The target is elongation factor 1-beta, a nucleotide exchange factor in protein synthesis, or possibly just one domain of it.

Target sequence: MGEVVALIRVMPTNILDDNQMEELKDKVKSRIKEPARLARIDIKDIAFGLRALDVTVVVPDAEGGVDPIAEDISSIEGVESAEVIDVGRI

The site spans strand residues Met11, Pro12, Ile46, Ala47, Leu50 and Glu80 through Glu83, along with loop residues Thr13, Ile15, Phe48 and Gly49. An 89-residue minibinder faces it with two helices.

Starting binder: QNRRSSRRRRRLRRRRRLRRFLALLLRAMMERLERRAKEAESEEEIEALVERYFNEFIRYKRAAGERESAKEEAALRREMRRRARRAAQ

The predicted pose of the binder on its target:
């Protein structure tokens, strides 16, 4: 059975400073549990000081996909949205 | 019927999230505009800030699938100028 790699764009509800961005990264990391694994988190500048997290996760095919992970991340306090913006097989 | 209902609910939630995000982006733009306008030394600098920030916001809004009429764009430019000039006083 193969794996799915997904890119999840996580938008905060507010402009976060560097410490708050690191706290958000930690909260996101805590929501990614086996059999999924976190490949990387990138901070992306959007505009005017607003930033997002681009979260790359790998999920085994048989585990119901990436959507449950994105939904869980979207439930974090301070997250406006978590959307899967790219998906591929490996 | 449940699948159609579920898809409709997801589309509604996505639209609400997009609206909130664009409101946040607008607030961020206005706050930065005001901050930079306080440092401006001329009306020309204020106008350049307004034009640059307006163009960036519209490009992002358009990339997100939103379109503005010419009247709506003019209204936004007027509000940006008003706020920048007031901040610069």

All structures and binding changes here are computed, not measured. Each design is compared with its parent, the best design so far, initially the starting binder. From here on, residues are the binder's unless assigned to the target.

What happens with Tyr53 to Leu, Phe57 to Gly and Tyr60 to His, all in helix 2?

Prediction: Binding is expected to change little, so the parent stays. Leu53 keeps contact with target Phe48, while Gly57 nearly loses it. Tyr60 only grazes target Ile46, whereas His60 hydrogen-bonds to its backbone and meets target Ala47. Gain and loss may cancel.

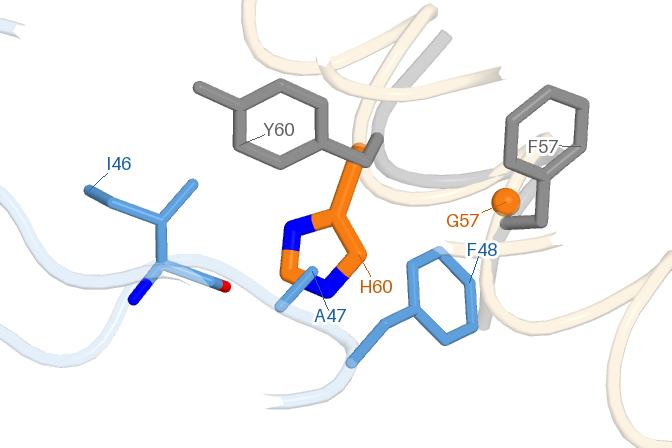
Tyr60 to His and Phe57 to Gly beside target Ile46, Ala47 and Phe48, with old side chains gray, new ones orange and target residues blue. In every panel, a dashed line is a polar contact in that particular model; some don't hold up in repeat predictions, and the text doesn't count them.

How does the binder fare with Phe21 to Trp, Met29 to Glu and Phe57 to Ile?

Prediction: These are expected to hurt badly, leaving no reliable complex. In the parent, Phe21 rests on target Met11 and Ile46, while Met29 and Phe57 flank target Phe48. A larger ring or a charge may fit these nonpolar surfaces poorly.

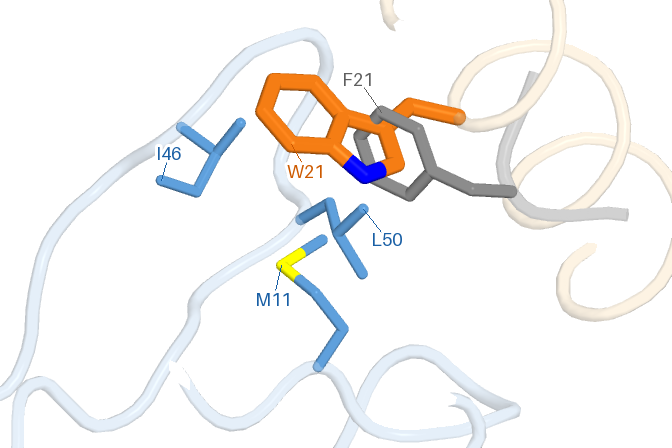
Phe21 to Trp near target Met11, Ile46 and Leu50.

What about Leu25 to Tyr and Arg27 to Ser, in helix 1?

Prediction: The pair is expected to hurt greatly, and the binder's placement becomes uncertain. Leu25 lies against target Phe48, where tyrosine may be too bulky, though losing Arg27's light contact with target Thr13 and Asn14 could also matter.

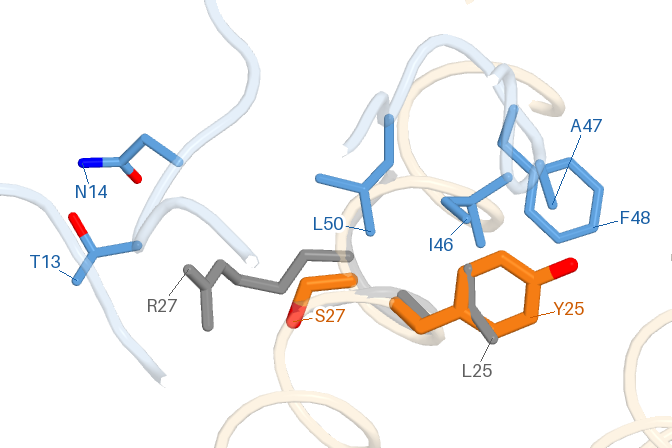
Leu25 to Tyr and Arg27 to Ser, overlaid on the parent's pose, near target Thr13, Asn14 and Phe48.

Suppose Leu25 to Tyr comes with Phe57 to Ile and Tyr60 to Phe?

Prediction: This is expected to hurt severely, with no dependable binding arrangement. Two neighbors of target Phe48 change shape, and position 60 loses its hydroxyl near target Ile46. Tyr25 recurs as a suspect, but so does Ile57.

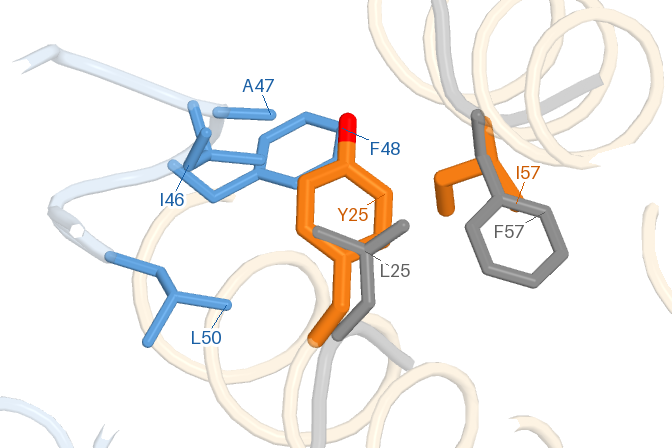
Leu25 to Tyr and Phe57 to Ile, overlaid on the parent's pose, near target Ile46 and Phe48.

What follows from Phe21 to His and Leu25 to Pro?

Prediction: Both together are expected to hurt sharply, and the model cannot place the binder with confidence. Histidine brings polarity to the contact with target Met11 and Ile46, while proline may distort helix 1 beside target Phe48.

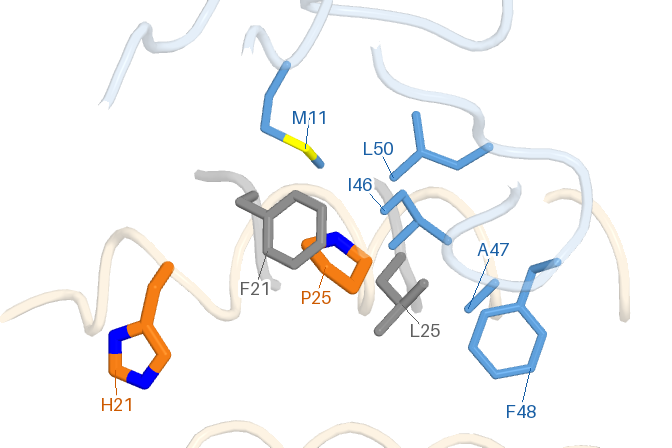
Leu25 to Pro and Phe21 to His near target Met11, Ile46 and Phe48.

How do Leu24 to Lys and Arg32 to Gln compare with the parent?

Prediction: They are expected to hurt a great deal, yielding no trustworthy complex. Leu24 sits against target Leu50, plausibly a poor place for a charge. Arg32's contact with target Phe48 is also at stake, so the cause is unresolved.

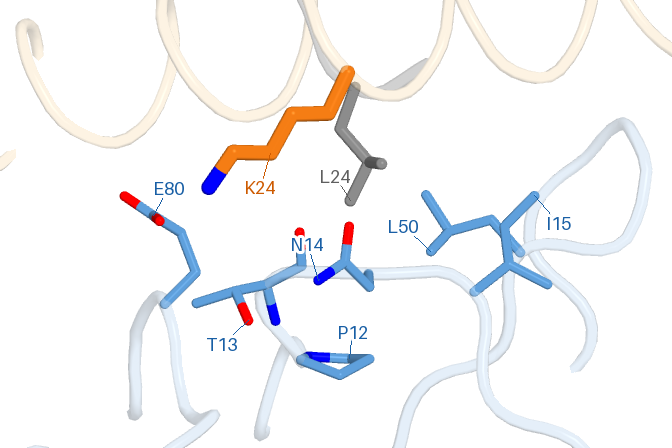
Leu24 to Lys, overlaid on the parent's pose, near target Thr13, Leu50 and Glu80.

What do Met29 to Ile, Arg32 to Phe and Glu56 to Met do?

Prediction: The trio is expected to hurt heavily, leaving the docking unsettled. All three original residues touch target Phe48. The replacements are hydrophobic, which suggests that nonpolar character alone is not enough around this ring.

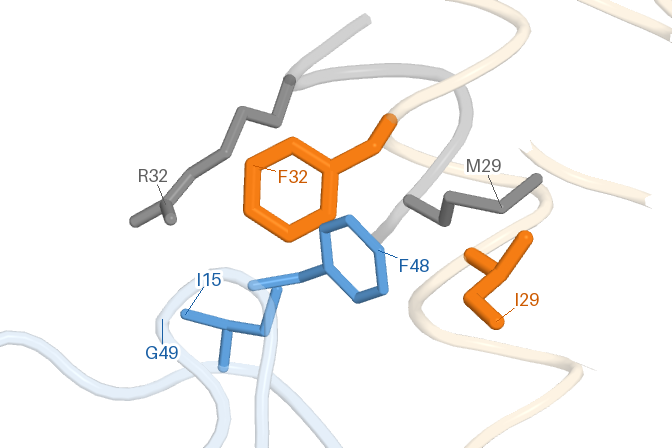
Arg32 to Phe and Met29 to Ile near target Ile15, Phe48 and Gly49.

What is the effect of Arg20 to Lys with Tyr60 to His?

Prediction: This design is expected to help, and it becomes the parent. Lys20 keeps arginine's contact with target Glu80 and adds a salt bridge. His60 goes beyond tyrosine's glancing touch, hydrogen-bonding to the backbone of target Ile46 and nestling against that residue and target Ala47. Glu56 also reaches target Ala47. Either replacement could supply the gain.

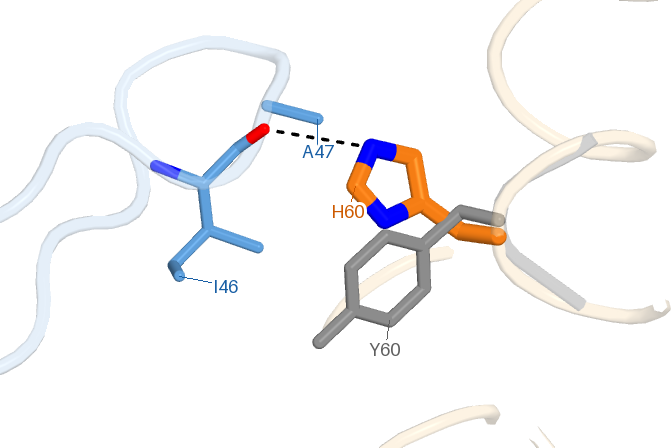
Tyr60 to His beside target Ile46 and Ala47.

How about Leu24 to Val, Arg32 to Asn and Glu56 to Thr?

Prediction: These are expected to hurt badly, with no convincing fit to the target. Each shortens a contacting side chain: Leu24 meets target Thr13 and Leu50, Arg32 meets target Phe48, and Glu56 meets target Ala47 and Phe48. Together they may remove too much.

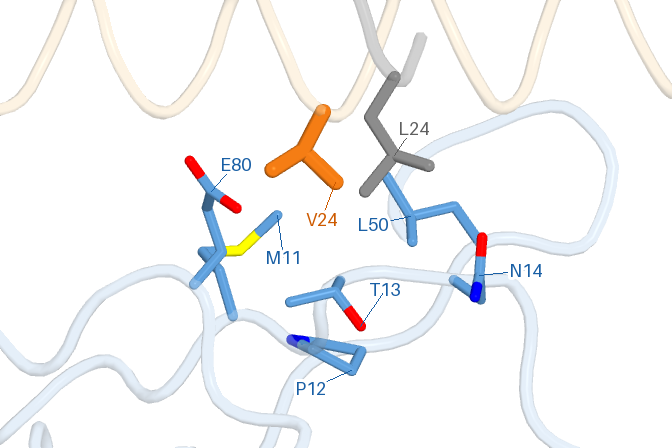
Leu24 to Val near target Thr13, Leu50 and Glu80.

What happens with Gln1 to Asn and Glu56 to Thr?

Prediction: The pair is expected to hurt. Position 1, in a loop, has no lasting target contact either way. Thr56 keeps target Phe48 but loses target Ala47, as does His60, so the shorter residue at 56 is the likelier cause.

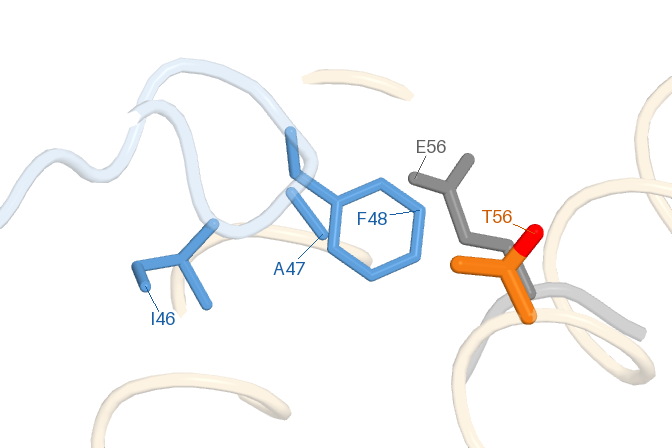
Glu56 to Thr beside target Ile46, Ala47 and Phe48.

Suppose the replacements are Arg17 to His, Leu24 to Val and Arg32 to Asn?

Prediction: They are expected to help, and all three carry into a new parent. Position 17 shifts its contact from target Ser81 to target Glu83. Val24 retains target Thr13 and Leu50 and adds target Glu80, while Ala28 gains target Leu50. Asn32 still touches target Phe48, and its amide adds a hydrogen bond to that residue's backbone. Val24 and Asn32 fared poorly with Thr56 and Arg17, so their value evidently depends on context.

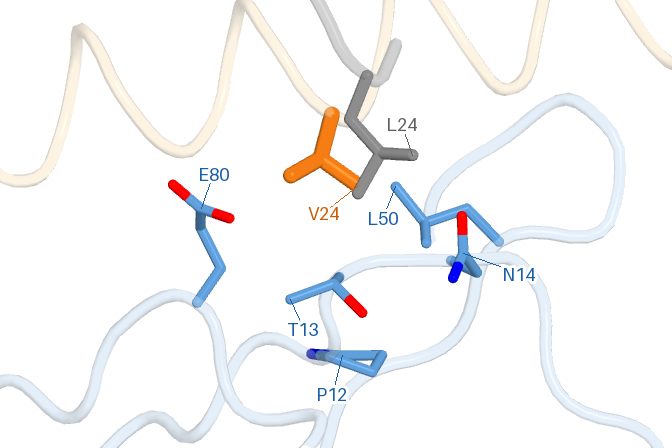
Leu24 to Val beside target Thr13, Leu50 and Glu80.

What comes of Val24 to Ala with Arg52 to Glu?

Prediction: This is expected to hurt greatly. Ala24 only brushes target Thr13, Leu50 and Glu80, where valine sat snugly, and His60 loses its packing against target Ile46. Alanine is probably too small, although the charge reversal at 52, which makes no stable target contact, may contribute.

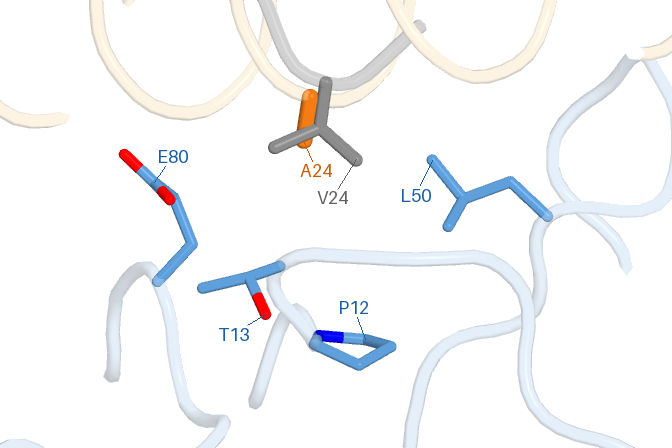
Val24 to Ala near target Pro12, Thr13, Leu50 and Glu80.

How does Glu34 to Gly with Tyr53 to His fare?

Prediction: Binding is expected to hold about level, and the parent stays. Position 34 does not engage the target in either form, and histidine's ring takes over tyrosine's contact with target Phe48.

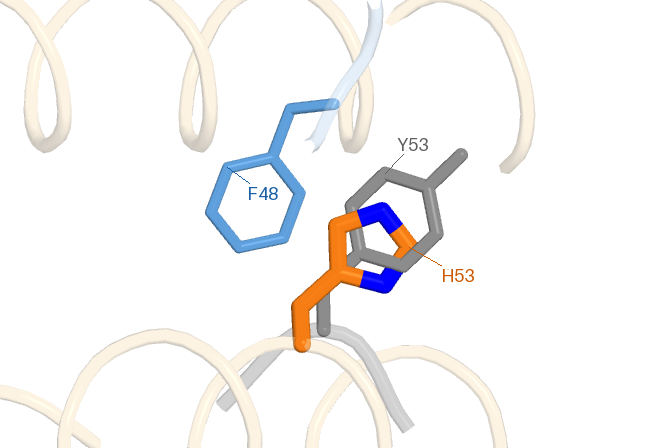
Tyr53 to His beside target Phe48.

What about His17 to Lys and Leu25 to His?

Prediction: These are expected to hurt severely, leaving the bound position in doubt. His17 touches target Glu83, an acid that should tolerate lysine. Suspicion falls more on exchanging leucine for a polar ring against target Phe48.

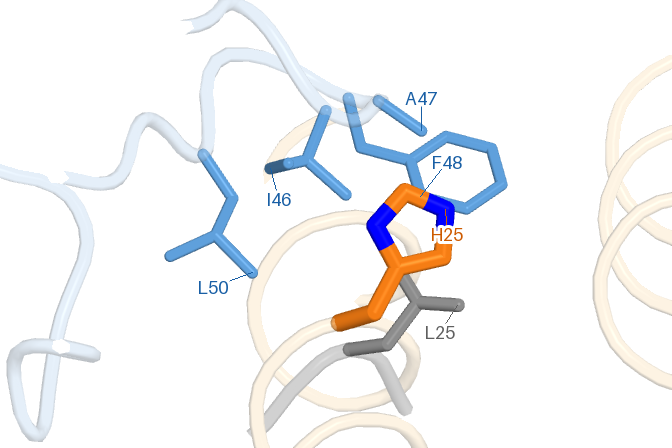
Leu25 to His, overlaid on the parent's pose, near target Ile46, Phe48 and Leu50.

What do Met30 to Leu, Glu56 to Thr and Arg67 to Gln do?

Prediction: The combination is expected to hurt. Positions 30 and 67 make no persistent target contact. Thr56 again gives up target Ala47, and Phe57 loses target Phe48. His17 gains target Ser81, apparently too little to compensate.

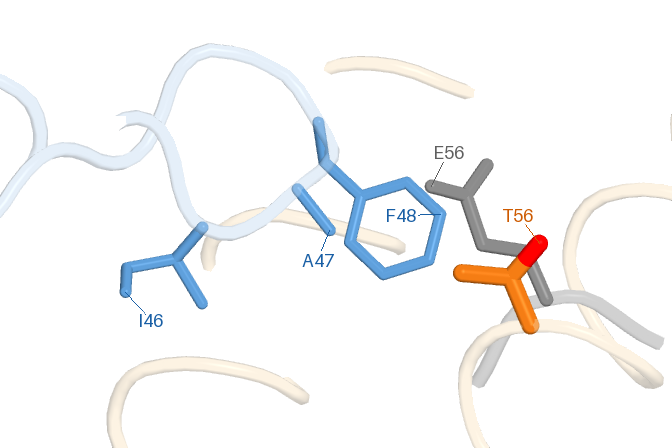
Glu56 to Thr near target Ile46, Ala47 and Phe48.

And if Met30 to Leu accompanies Tyr53 to His?

Prediction: Binding is expected to be essentially unchanged, so neither is kept. His53 preserves contact with target Phe48, and Leu30 stays clear of the target. Leu30 seems harmless, strengthening the case against Thr56.

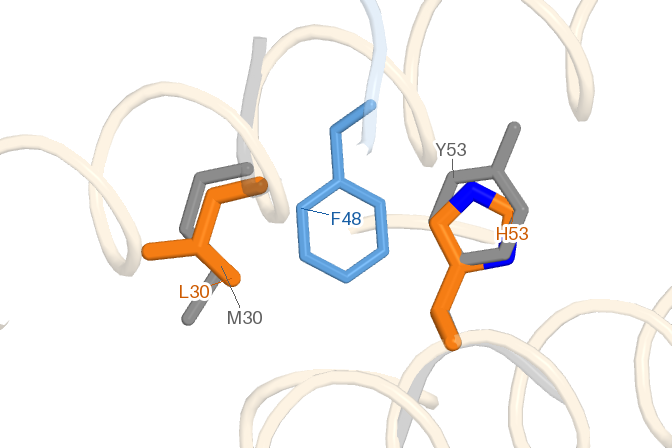
Tyr53 to His and Met30 to Leu, shown with target Phe48.

The best design overall carries Arg17 to His, Arg20 to Lys, Leu24 to Val, Arg32 to Asn and Tyr60 to His. It is predicted to bind far better than the starting binder, with a confidently modelled interface.

Final binder: QNRRSSRRRRRLRRRRHLRKFLAVLLRAMMENLERRAKEAESEEEIEALVERYFNEFIRHKRAAGERESAKEEAALRREMRRRARRAAQ

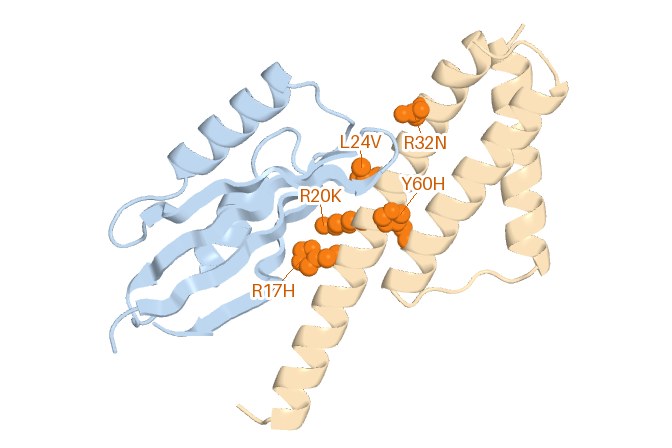
The whole final complex, with the target pale blue, the binder pale orange and side chains that differ from the start as orange spheres.

The predictions favor surrounding target Phe48 with Leu25, Met29, Asn32, Tyr53, Glu56 and Phe57, of which position 53 also accepts leucine or histidine. They favor phenylalanine at 21 against target Met11 and Ile46, and a medium nonpolar residue such as valine at 24, joining Ala28 against target Leu50.

Polar residues complete the modelled interface. Asn32 offers a hydrogen bond to the target backbone, and His60 covers target Ile46 and Ala47, with the longer Glu56 also reaching the latter. His17, Lys20 and Arg27 face target Glu80 and Glu83. In the final model Arg27 holds the salt bridge to target Glu80 and hydrogen-bonds to the backbone of target Thr13.

Every design tested combines replacements, so individual effects remain inferences. The predictions argue against rings or proline at 25, tryptophan or histidine at 21, lysine or alanine at 24, and threonine at 56.